# Reshaping an antibody Fv against an HNH nuclease domain-containing protein

The starting design is an antibody Fv lying across a mostly helical face of an HNH nuclease domain-containing protein from leotiomyceta. All structures and binding effects here come from computation, not experiment.

Target, possibly a single domain: MPDFWINNCAPMLGTQRLNFATFLARLASTRVSKDRICQIALVLFRSTFEDRRELRYSEEPDDEQKSRKIDHFDIAHLSPAAYAWFKEAGYNLIQLSDVCWNDCPSTIGQGGQWFIESELGKRSPTGFTPWRWMYWLKRLHGIRLEAKEINEKRLEQYATDATELMVMIATLEF

Starting design: VH: DVQLQESGPSLVKPSQTLSLTCSVTGDFIASGNLSWIRKFPGNRLEYMGYVNRDGGTAYNPSLKSRISITRDTSKNQYYLDLNSVTTEDTATYYCANFILEYWGQGTLVTVSA VL: DIVLTQSPATLSVTPGNSVSLSCRASQSVFFLLHWYQQKSHESPRLLIKFFELGESGIPSRFSGSGSGTDFTLSINSVETEDFGMYFCQQMKRGPRTFGGGTKLEIK

Folding the sequences together gives this model.
Amino acid sequence: MPDFWINNCAPMLGTQRLNFATFLARLASTRVSKDRICQIALVLFRSTFEDRRELRYSEEPDDEQKSRKIDHFDIAHLSPAAYAWFKEAGYNLIQLSDVCWNDCPSTIGQGGQWFIESELGKRSPTGFTPWRWMYWLKRLHGIRLEAKEINEKRLEQYATDATELMVMIATLEF
Amino acid sequence: DVQLQESGPSLVKPSQTLSLTCSVTGDFIASGNLSWIRKFPGNRLEYMGYVNRDGGTAYNPSLKSRISITRDTSKNQYYLDLNSVTTEDTATYYCANFILEYWGQGTLVTVSA
Amino acid sequence: DIVLTQSPATLSVTPGNSVSLSCRASQSVFFLLHWYQQKSHESPRLLIKFFELGESGIPSRFSGSGSGTDFTLSINSVETEDFGMYFCQQMKRGPRTFGGGTKLEIK
């Protein structure tokens, strides 16, 4: 399941990648196979938030590149897909996080380098967890500040919107 | 830079509807998600509720059916209606973004006969 | 509703000294707690979000710590501009609630 994302997200056009992530997140929001599809989100969030990445390498369009790998991405490549997952499947993702869901291979559930070394990561089990959710919010705070400093308006907007959405999802209203 | 400003009457009679407008100007990065908060005499703060960019709302249960928060995206304005007010609704009313980072100046509303 | 209890209600301090303000939640709010400063005739100002993250432009002498039910705002080497009211606010469970506040005043 996550192999579809890993193998296909990097070569495609940016708009295709967003549409692909949106489709997968909408499938995950249904009652069928939601947990297995959400593993893709975990891999995506690890890549976006938990590994060393530049904010943006280039102002170039996000064009198709057949040889491009996910390791070549900057945060600007990944952020639209990450936002789509929060927007379309947020209720499912927070449910998994609240119960510390980790019924997945260790290669999927393990944290990225920056998360493992963080204070939140040291306290967290593998998989979806509340500590990991909080770490993603902490990273969005950092991304917002960095984007503002270098005048990257689109990334500043992404980080602002994603932060508010994640808090809205995590709040137990009524 | 984002600027929020509350406007409306400073005096409302009991049993009437308190209606306020929040106007949003400047570099608004996360438009569409807006909260209302009030501060009573004696420094007690109460979160009243929000409207999100999709028009969904969540309200403090203490205000139940008395409260309505709406928006007009074409004007960048957000509205608070609080029905059937009493003197206990006398407070300074604030608008703020969803996670309460940016606050308006506040407007004092007195409910008095 | 989650009750946030702030202590002390009033804290008198000589500028240059350090202080700690307490906020206790009636049930766990995990990490979803913010700290605000409000001076007379001003709107609340966000100091710390998500228990420990300082906002842009906030002096480094302000720091937050804690988790779950017990949270602390620390001010190292209080300056005269720091006097005013301090509120905590939780966002884990609706309705969102604020603490009763701590007044920081000159000794």

Numbering runs sequentially along each chain, without an antibody scheme. Binder residues are marked heavy-chain or light-chain; all others belong to the target.

The heavy chain follows an acidic stretch, with heavy-chain R53 pairing with D161 and heavy-chain N33 hydrogen-bonding to E164. Heavy-chain F98 rests against E164, V167 and M168. The light chain covers the helix bearing M134, K138 and H141, while its third CDR makes backbone hydrogen bonds to the target's C-terminal loop.

## Step 1: heavy-chain I29V + light-chain L32K

Heavy-chain I29 lies against E156 and Q157, its backbone hydrogen-bonded to Q157, while light-chain L32 only grazes A170. Computed binding drops sharply, and the starting design remains the baseline.

The valine touches T160 instead, the lysine leans on A170, and light-chain K92 loses its backbone bond to L172. A charge in nonpolar surroundings may be costly, although either mutation could be responsible.

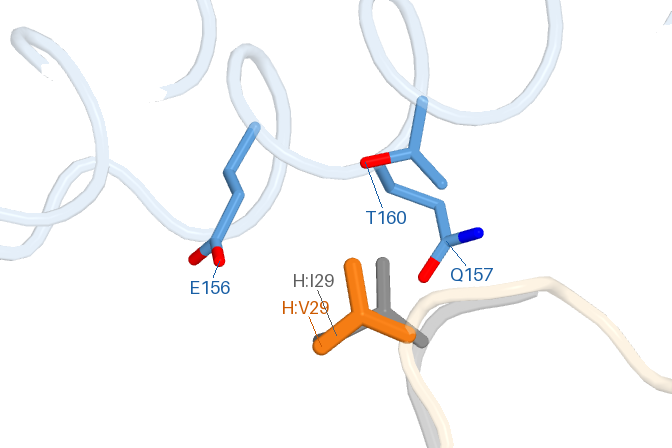
Heavy-chain I29V, with the old side chain gray, the new one orange, and target E156, Q157 and T160 blue. In every panel, a dashed line is a polar contact in that particular model; the text follows the consensus of the predictions, so the two can differ.

## Step 2: heavy-chain Y59S + heavy-chain N97G

Both old residues make marginal contacts, the tyrosine with F174 and the asparagine with E164. The result is a predicted loss, so neither mutation is kept.

The serine still skims F174 and the glycine has no stable partner. Elsewhere, packing against Q157, E164 and W131 is lost, suggesting that one or both old residues help shape the binding loops.

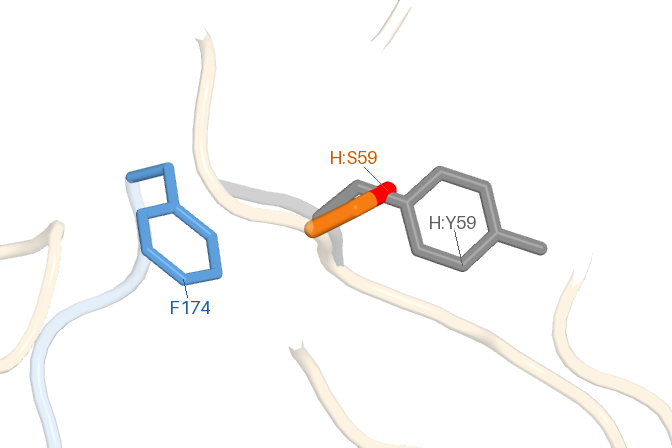
Heavy-chain Y59S near target F174, with the old binder superposed on the new pose.

## Step 3: heavy-chain G32R + light-chain L32Y

Heavy-chain G32 has no consistent target contact, and light-chain L32 just reaches A170. Computed binding goes up, making this the new baseline.

The arginine finds no partner, but the tyrosine settles against M134, L137 and T171. Light-chain R96 also gains a salt bridge to E173. An aromatic ring filling space that leucine leaves open is the likeliest explanation, though its effect is not isolated.

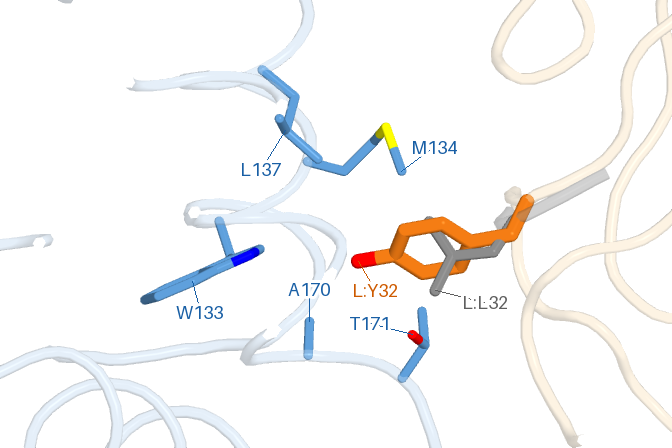
Light-chain L32Y among target W133, M134, L137, A170 and T171.

## Step 4: heavy-chain F98Y + light-chain L53E

Heavy-chain F98 covers E164, V167 and M168; light-chain L53 lies along K138 and H141. This pair brings a predicted loss and is dropped.

The tyrosine keeps the same partners, whereas the glutamate largely withdraws. Lost leucine packing probably contributes: lysine's aliphatic stem and histidine's ring offer surfaces that a carboxylate covers poorly.

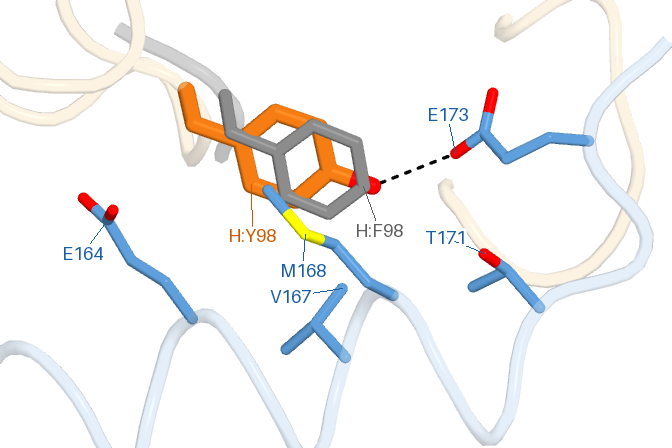
Heavy-chain F98Y beside target E164, V167, M168, T171 and E173.

## Step 5: light-chain F31E + light-chain G94N

Light-chain F31 sits against L120, W131 and M134, and light-chain G94 makes a backbone hydrogen bond to L172. A predicted gain follows, and both mutations join the baseline.

The glutamate retains M134 and forms salt bridges with R123 and K138. The asparagine preserves the backbone bond and adds contact with F174. Both plausibly help, outweighing the loss of light-chain R96's bridge to E173.

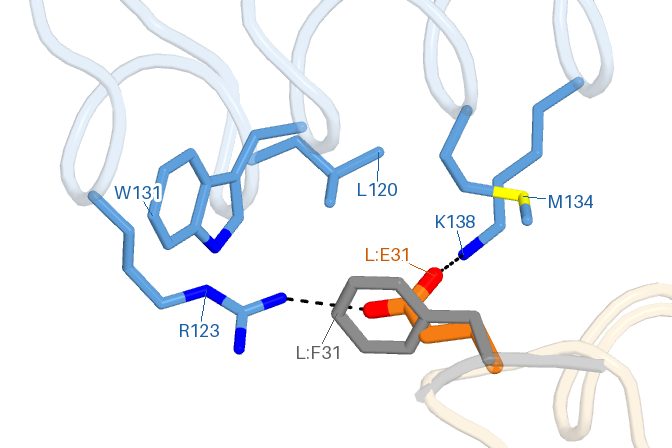
Light-chain F31E with target L120, R123, W131, M134 and K138.

## Step 6: heavy-chain S31T + heavy-chain F98E

The serine hydrogen-bonds to E164, and the phenylalanine spans E164, V167 and M168. Computed binding is essentially unchanged, so the baseline stands.

The threonine only brushes Q157, the glutamate keeps just E164, and heavy-chain N33 loses its hydrogen bond. These thinner contacts do not explain the level outcome.

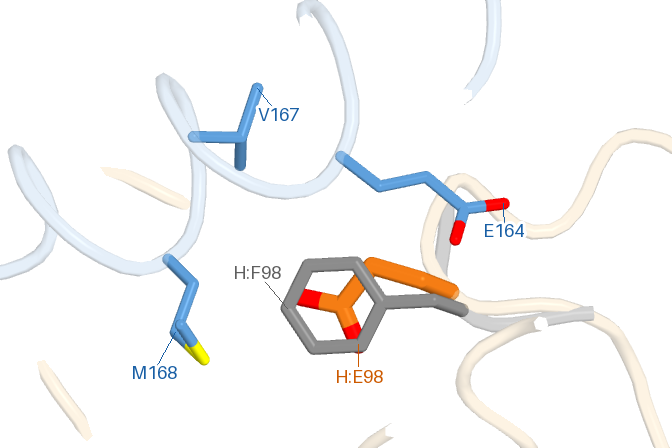
Heavy-chain F98E facing target E164, V167 and M168.

## Step 7: heavy-chain R53E + light-chain F30I

Heavy-chain R53 forms a salt bridge with D161, while light-chain F30 rests on P130, W131 and M134. Computed binding goes down, and the pair is set aside.

The glutamate finds another partner in K87, but the isoleucine loses hold of the target, and neighbouring light-chain E31 parts from R123. The hydrophobic patch may need phenylalanine's reach and flat face.

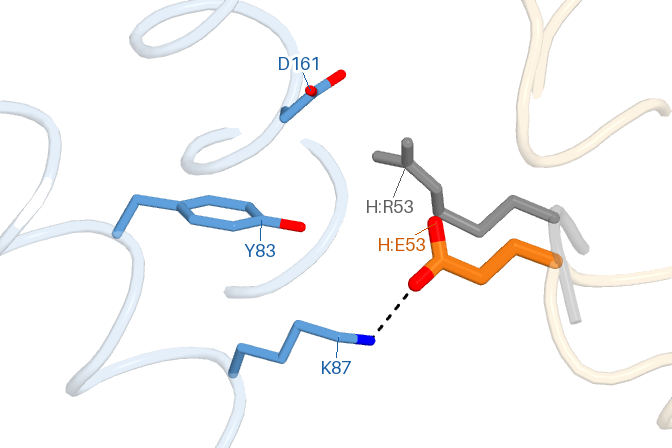
Heavy-chain R53E with target Y83, K87 and D161.

## Step 8: heavy-chain A30T + heavy-chain Y50I

The alanine lightly touches Q157 and D161, as the tyrosine does M168. Predicted binding holds about level, and neither mutation is carried forward.

The threonine makes no lasting contact and the isoleucine meets F174. That added packing may offset losses elsewhere, including heavy-chain D27's salt bridge to K153.

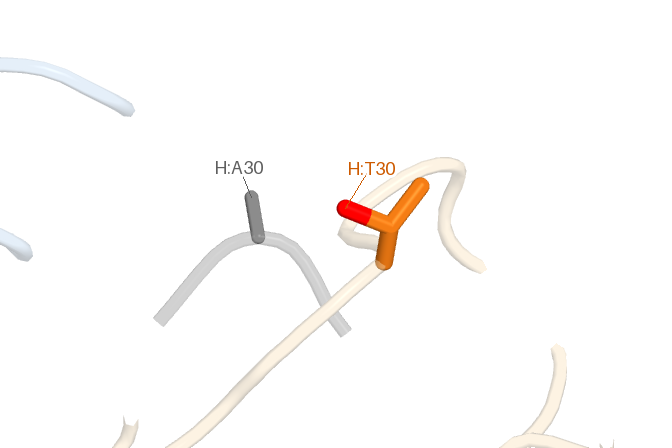
Heavy-chain A30T with the old binder overlaid on the new pose and no target residue near enough to draw.

## Step 9: heavy-chain E101D + light-chain R96W

Heavy-chain E101 pairs with R144, while light-chain R96 now has no steady partner. The outcome is a predicted gain, and this design becomes the baseline.

The shorter acid keeps the R144 bridge. The tryptophan lies against V167, T171 and F174 and hydrogen-bonds to T171. An indole offers both a broad nonpolar face and a hydrogen-bond donor, which seems to suit this spot, though the aspartate may contribute too.

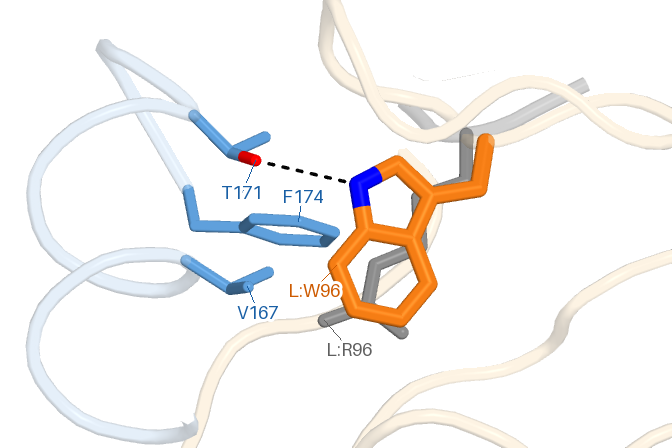
Light-chain R96W beside target V167, T171 and F174.

## Step 10: heavy-chain F28S + light-chain K49N

Heavy-chain F28 leans on E156, and light-chain K49, a framework residue, on H141. Computed binding falls, leaving the baseline in place.

The asparagine still contacts H141, but the serine disengages. Heavy-chain D27 loses K153 and light-chain F50 loses H141, so the cost may come partly from unsettling each mutation's neighbour.

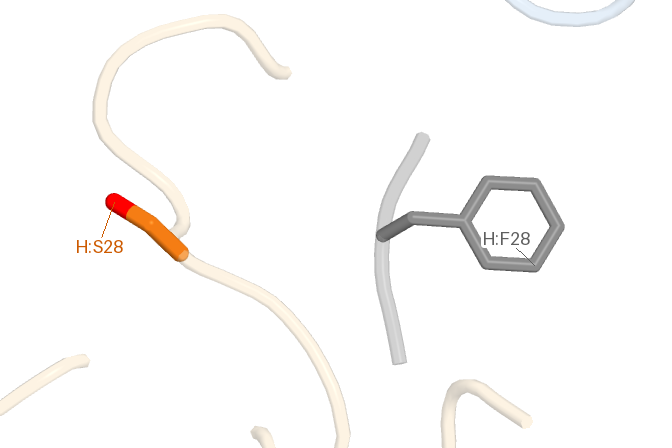
Heavy-chain F28S with the old binder superposed on the new pose and no target residue within drawing range.

## Step 11: heavy-chain I99V + heavy-chain D101G

The isoleucine contacts E164 and V167, and the aspartate bridges to R144. There is no appreciable predicted gain or loss, and the baseline is retained.

The valine shifts to T163 and E164, while the glycine gives up the bridge. Heavy-chain R53 gains a hydrogen bond to Y83 and packing against D161, which may compensate.

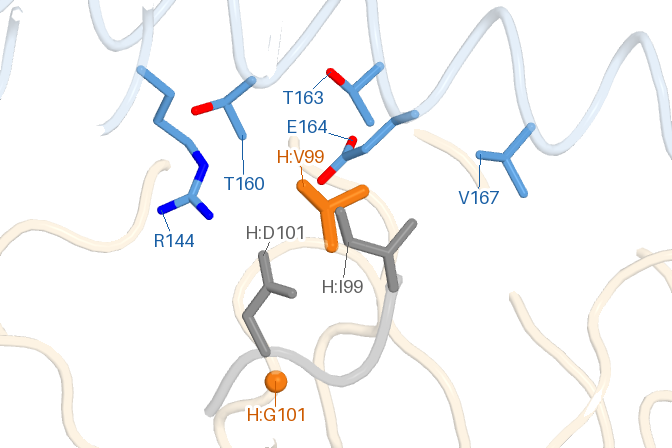
Heavy-chain I99V + heavy-chain D101G with target R144, T160, T163, E164 and V167.

## Step 12: heavy-chain R53P + heavy-chain F98T

Here the arginine is paired with D161 and the phenylalanine lies over E164, V167 and M168. Computed binding hardly moves, so neither mutation is adopted.

The proline has no stable contact, but the threonine hydrogen-bonds to E164 and touches M168. Polar contacts reshuffle elsewhere and may balance out. Neither the arginine's bridge nor this aromatic ring appears indispensable.

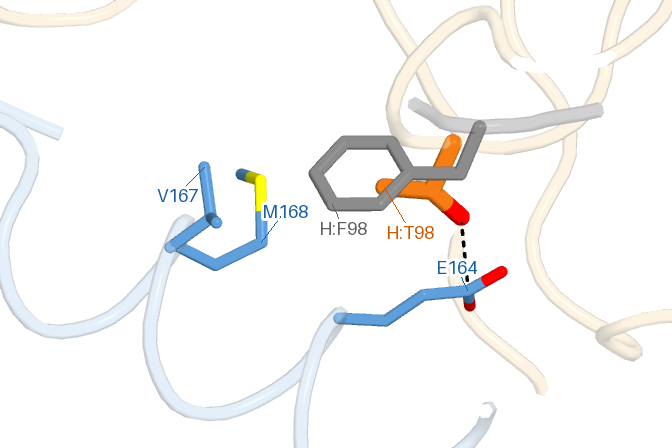
Heavy-chain F98T against target E164, V167 and M168.

## Step 13: heavy-chain Y50H + light-chain G54Q

Heavy-chain Y50 now sits against M168 and F174, while light-chain G54 grazes L145. Predicted binding stays much the same, as does the choice of baseline.

The histidine keeps F174 but not M168, and the glutamine only skims H141 and L145. Light-chain R93 gains contact with E173, perhaps making up the small difference.

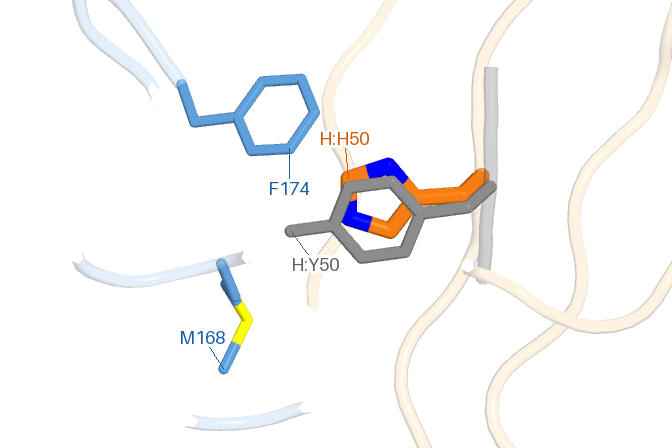
Heavy-chain Y50H next to target M168 and F174.

## Step 14: heavy-chain I29K + light-chain E55T

Heavy-chain I29 rests on Q157; light-chain E55 hydrogen-bonds to H141 and pairs with R144. The predicted effect is roughly neutral, and the pair is not kept.

Both replacements make only glancing contacts. Light-chain G54 supplies a backbone hydrogen bond to H141 instead, and the lost salt bridge may be worth little, as is common for ion pairs that compete with water.

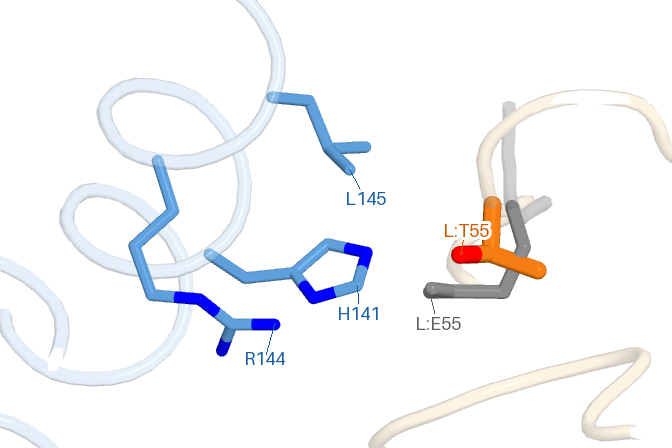
Light-chain E55T near target H141, R144 and L145.

## Step 15: light-chain Y32T + light-chain L53I

The tyrosine nestles against M134, L137 and A170, and the leucine against K138 and H141. Replacing them gives a predicted loss, so both stay.

The isoleucine preserves the leucine's contacts, but the threonine scarcely reaches M134. This points to the missing ring, in agreement with step 3.

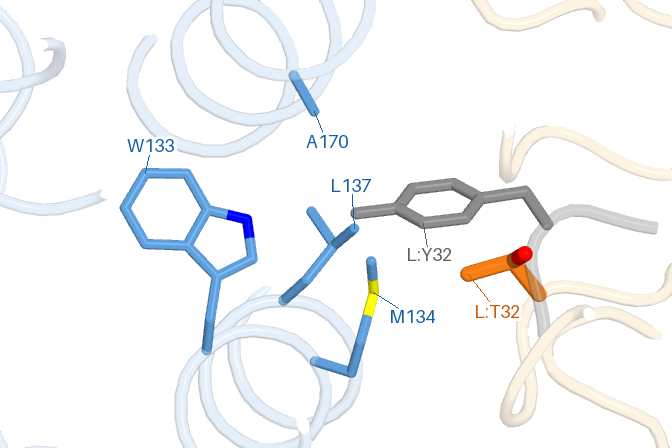
Light-chain Y32T among target W133, M134, L137 and A170.

## Step 16: light-chain E31I + light-chain F51W

The glutamate touches M134 and bridges to K138, which the phenylalanine only brushes. Computed binding declines, and the baseline holds.

The isoleucine keeps M134 and the tryptophan reaches L120 and M134. That extra packing apparently cannot repay the glutamate's lost bridge, although other contacts also go, including light-chain F30's with W131.

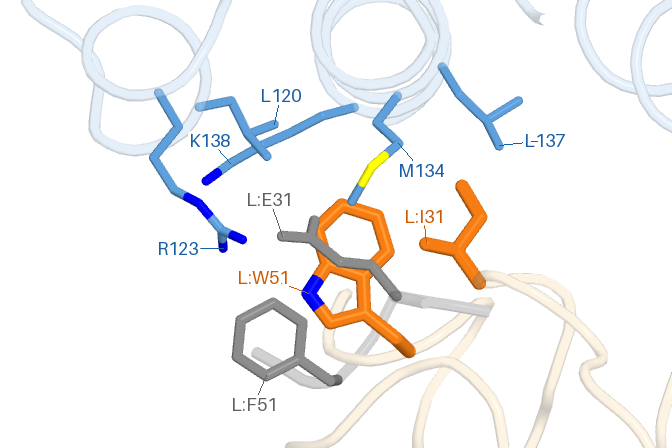
Light-chain E31I + light-chain F51W with target L120, R123, M134, L137 and K138.

## Step 17: heavy-chain F28W + heavy-chain Y50S

The phenylalanine contacts E156, and the tyrosine M168 and F174. Computed binding comes out about even, and the baseline is unchanged.

The tryptophan finds no steady partner and the serine just reaches F174. Heavy-chain N52 and heavy-chain A58 pick up F174 and L172 respectively, possibly replacing the lost packing.

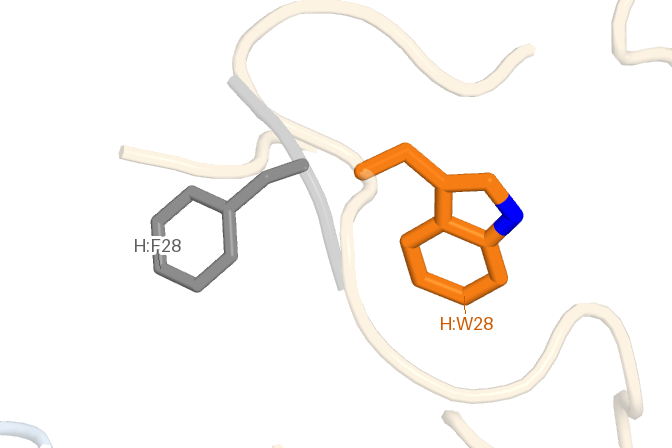
Heavy-chain F28W with the old binder overlaid on the new pose and no target residue close enough to show.

## The final design and what the target wants

The best design is the baseline from step 9, a large predicted gain over the start, with a confidently modelled interface. It carries heavy-chain G32R + E101D and light-chain F31E + L32Y + G94N + R96W.

Final design: VH: DVQLQESGPSLVKPSQTLSLTCSVTGDFIASRNLSWIRKFPGNRLEYMGYVNRDGGTAYNPSLKSRISITRDTSKNQYYLDLNSVTTEDTATYYCANFILDYWGQGTLVTVSA VL: DIVLTQSPATLSVTPGNSVSLSCRASQSVFEYLHWYQQKSHESPRLLIKFFELGESGIPSRFSGSGSGTDFTLSINSVETEDFGMYFCQQMKRNPWTFGGGTKLEIK

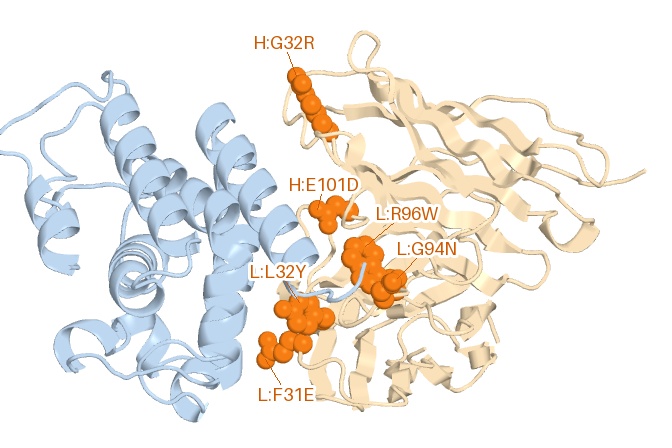
The final complex, with the target pale blue, the binder pale orange, and side chains that differ from the start as orange spheres.

The predictions favor a light chain that fills the target's nonpolar surfaces with aromatic rings: light-chain Y32 against M134, L137 and A170, light-chain W96 against V167, T171 and F174, and light-chain F30 on the patch around W131. Beside these, they favor an acid at light-chain 31 to pair with K138, a nonpolar side chain at light-chain 53 along K138 and H141, and asparagine at light-chain 94 against the C-terminal loop. Because the mutations come in pairs, each assignment remains an inference.

The heavy chain covers the acidic stretch from E156 to E164 and looks more tolerant. Heavy-chain positions 50, 53, 98, 99 and 101 each accept some substitution with little computed change, and neither salt bridge to R144 seems essential alone.

The predictions argue against a small or charged residue at light-chain 32, losing the ring at light-chain 30, a hydrophobe at light-chain 31 and an acid at light-chain 53. They also favor caution in trimming residues such as heavy-chain Y59 and heavy-chain N97, which hardly meet the target but may position those that do.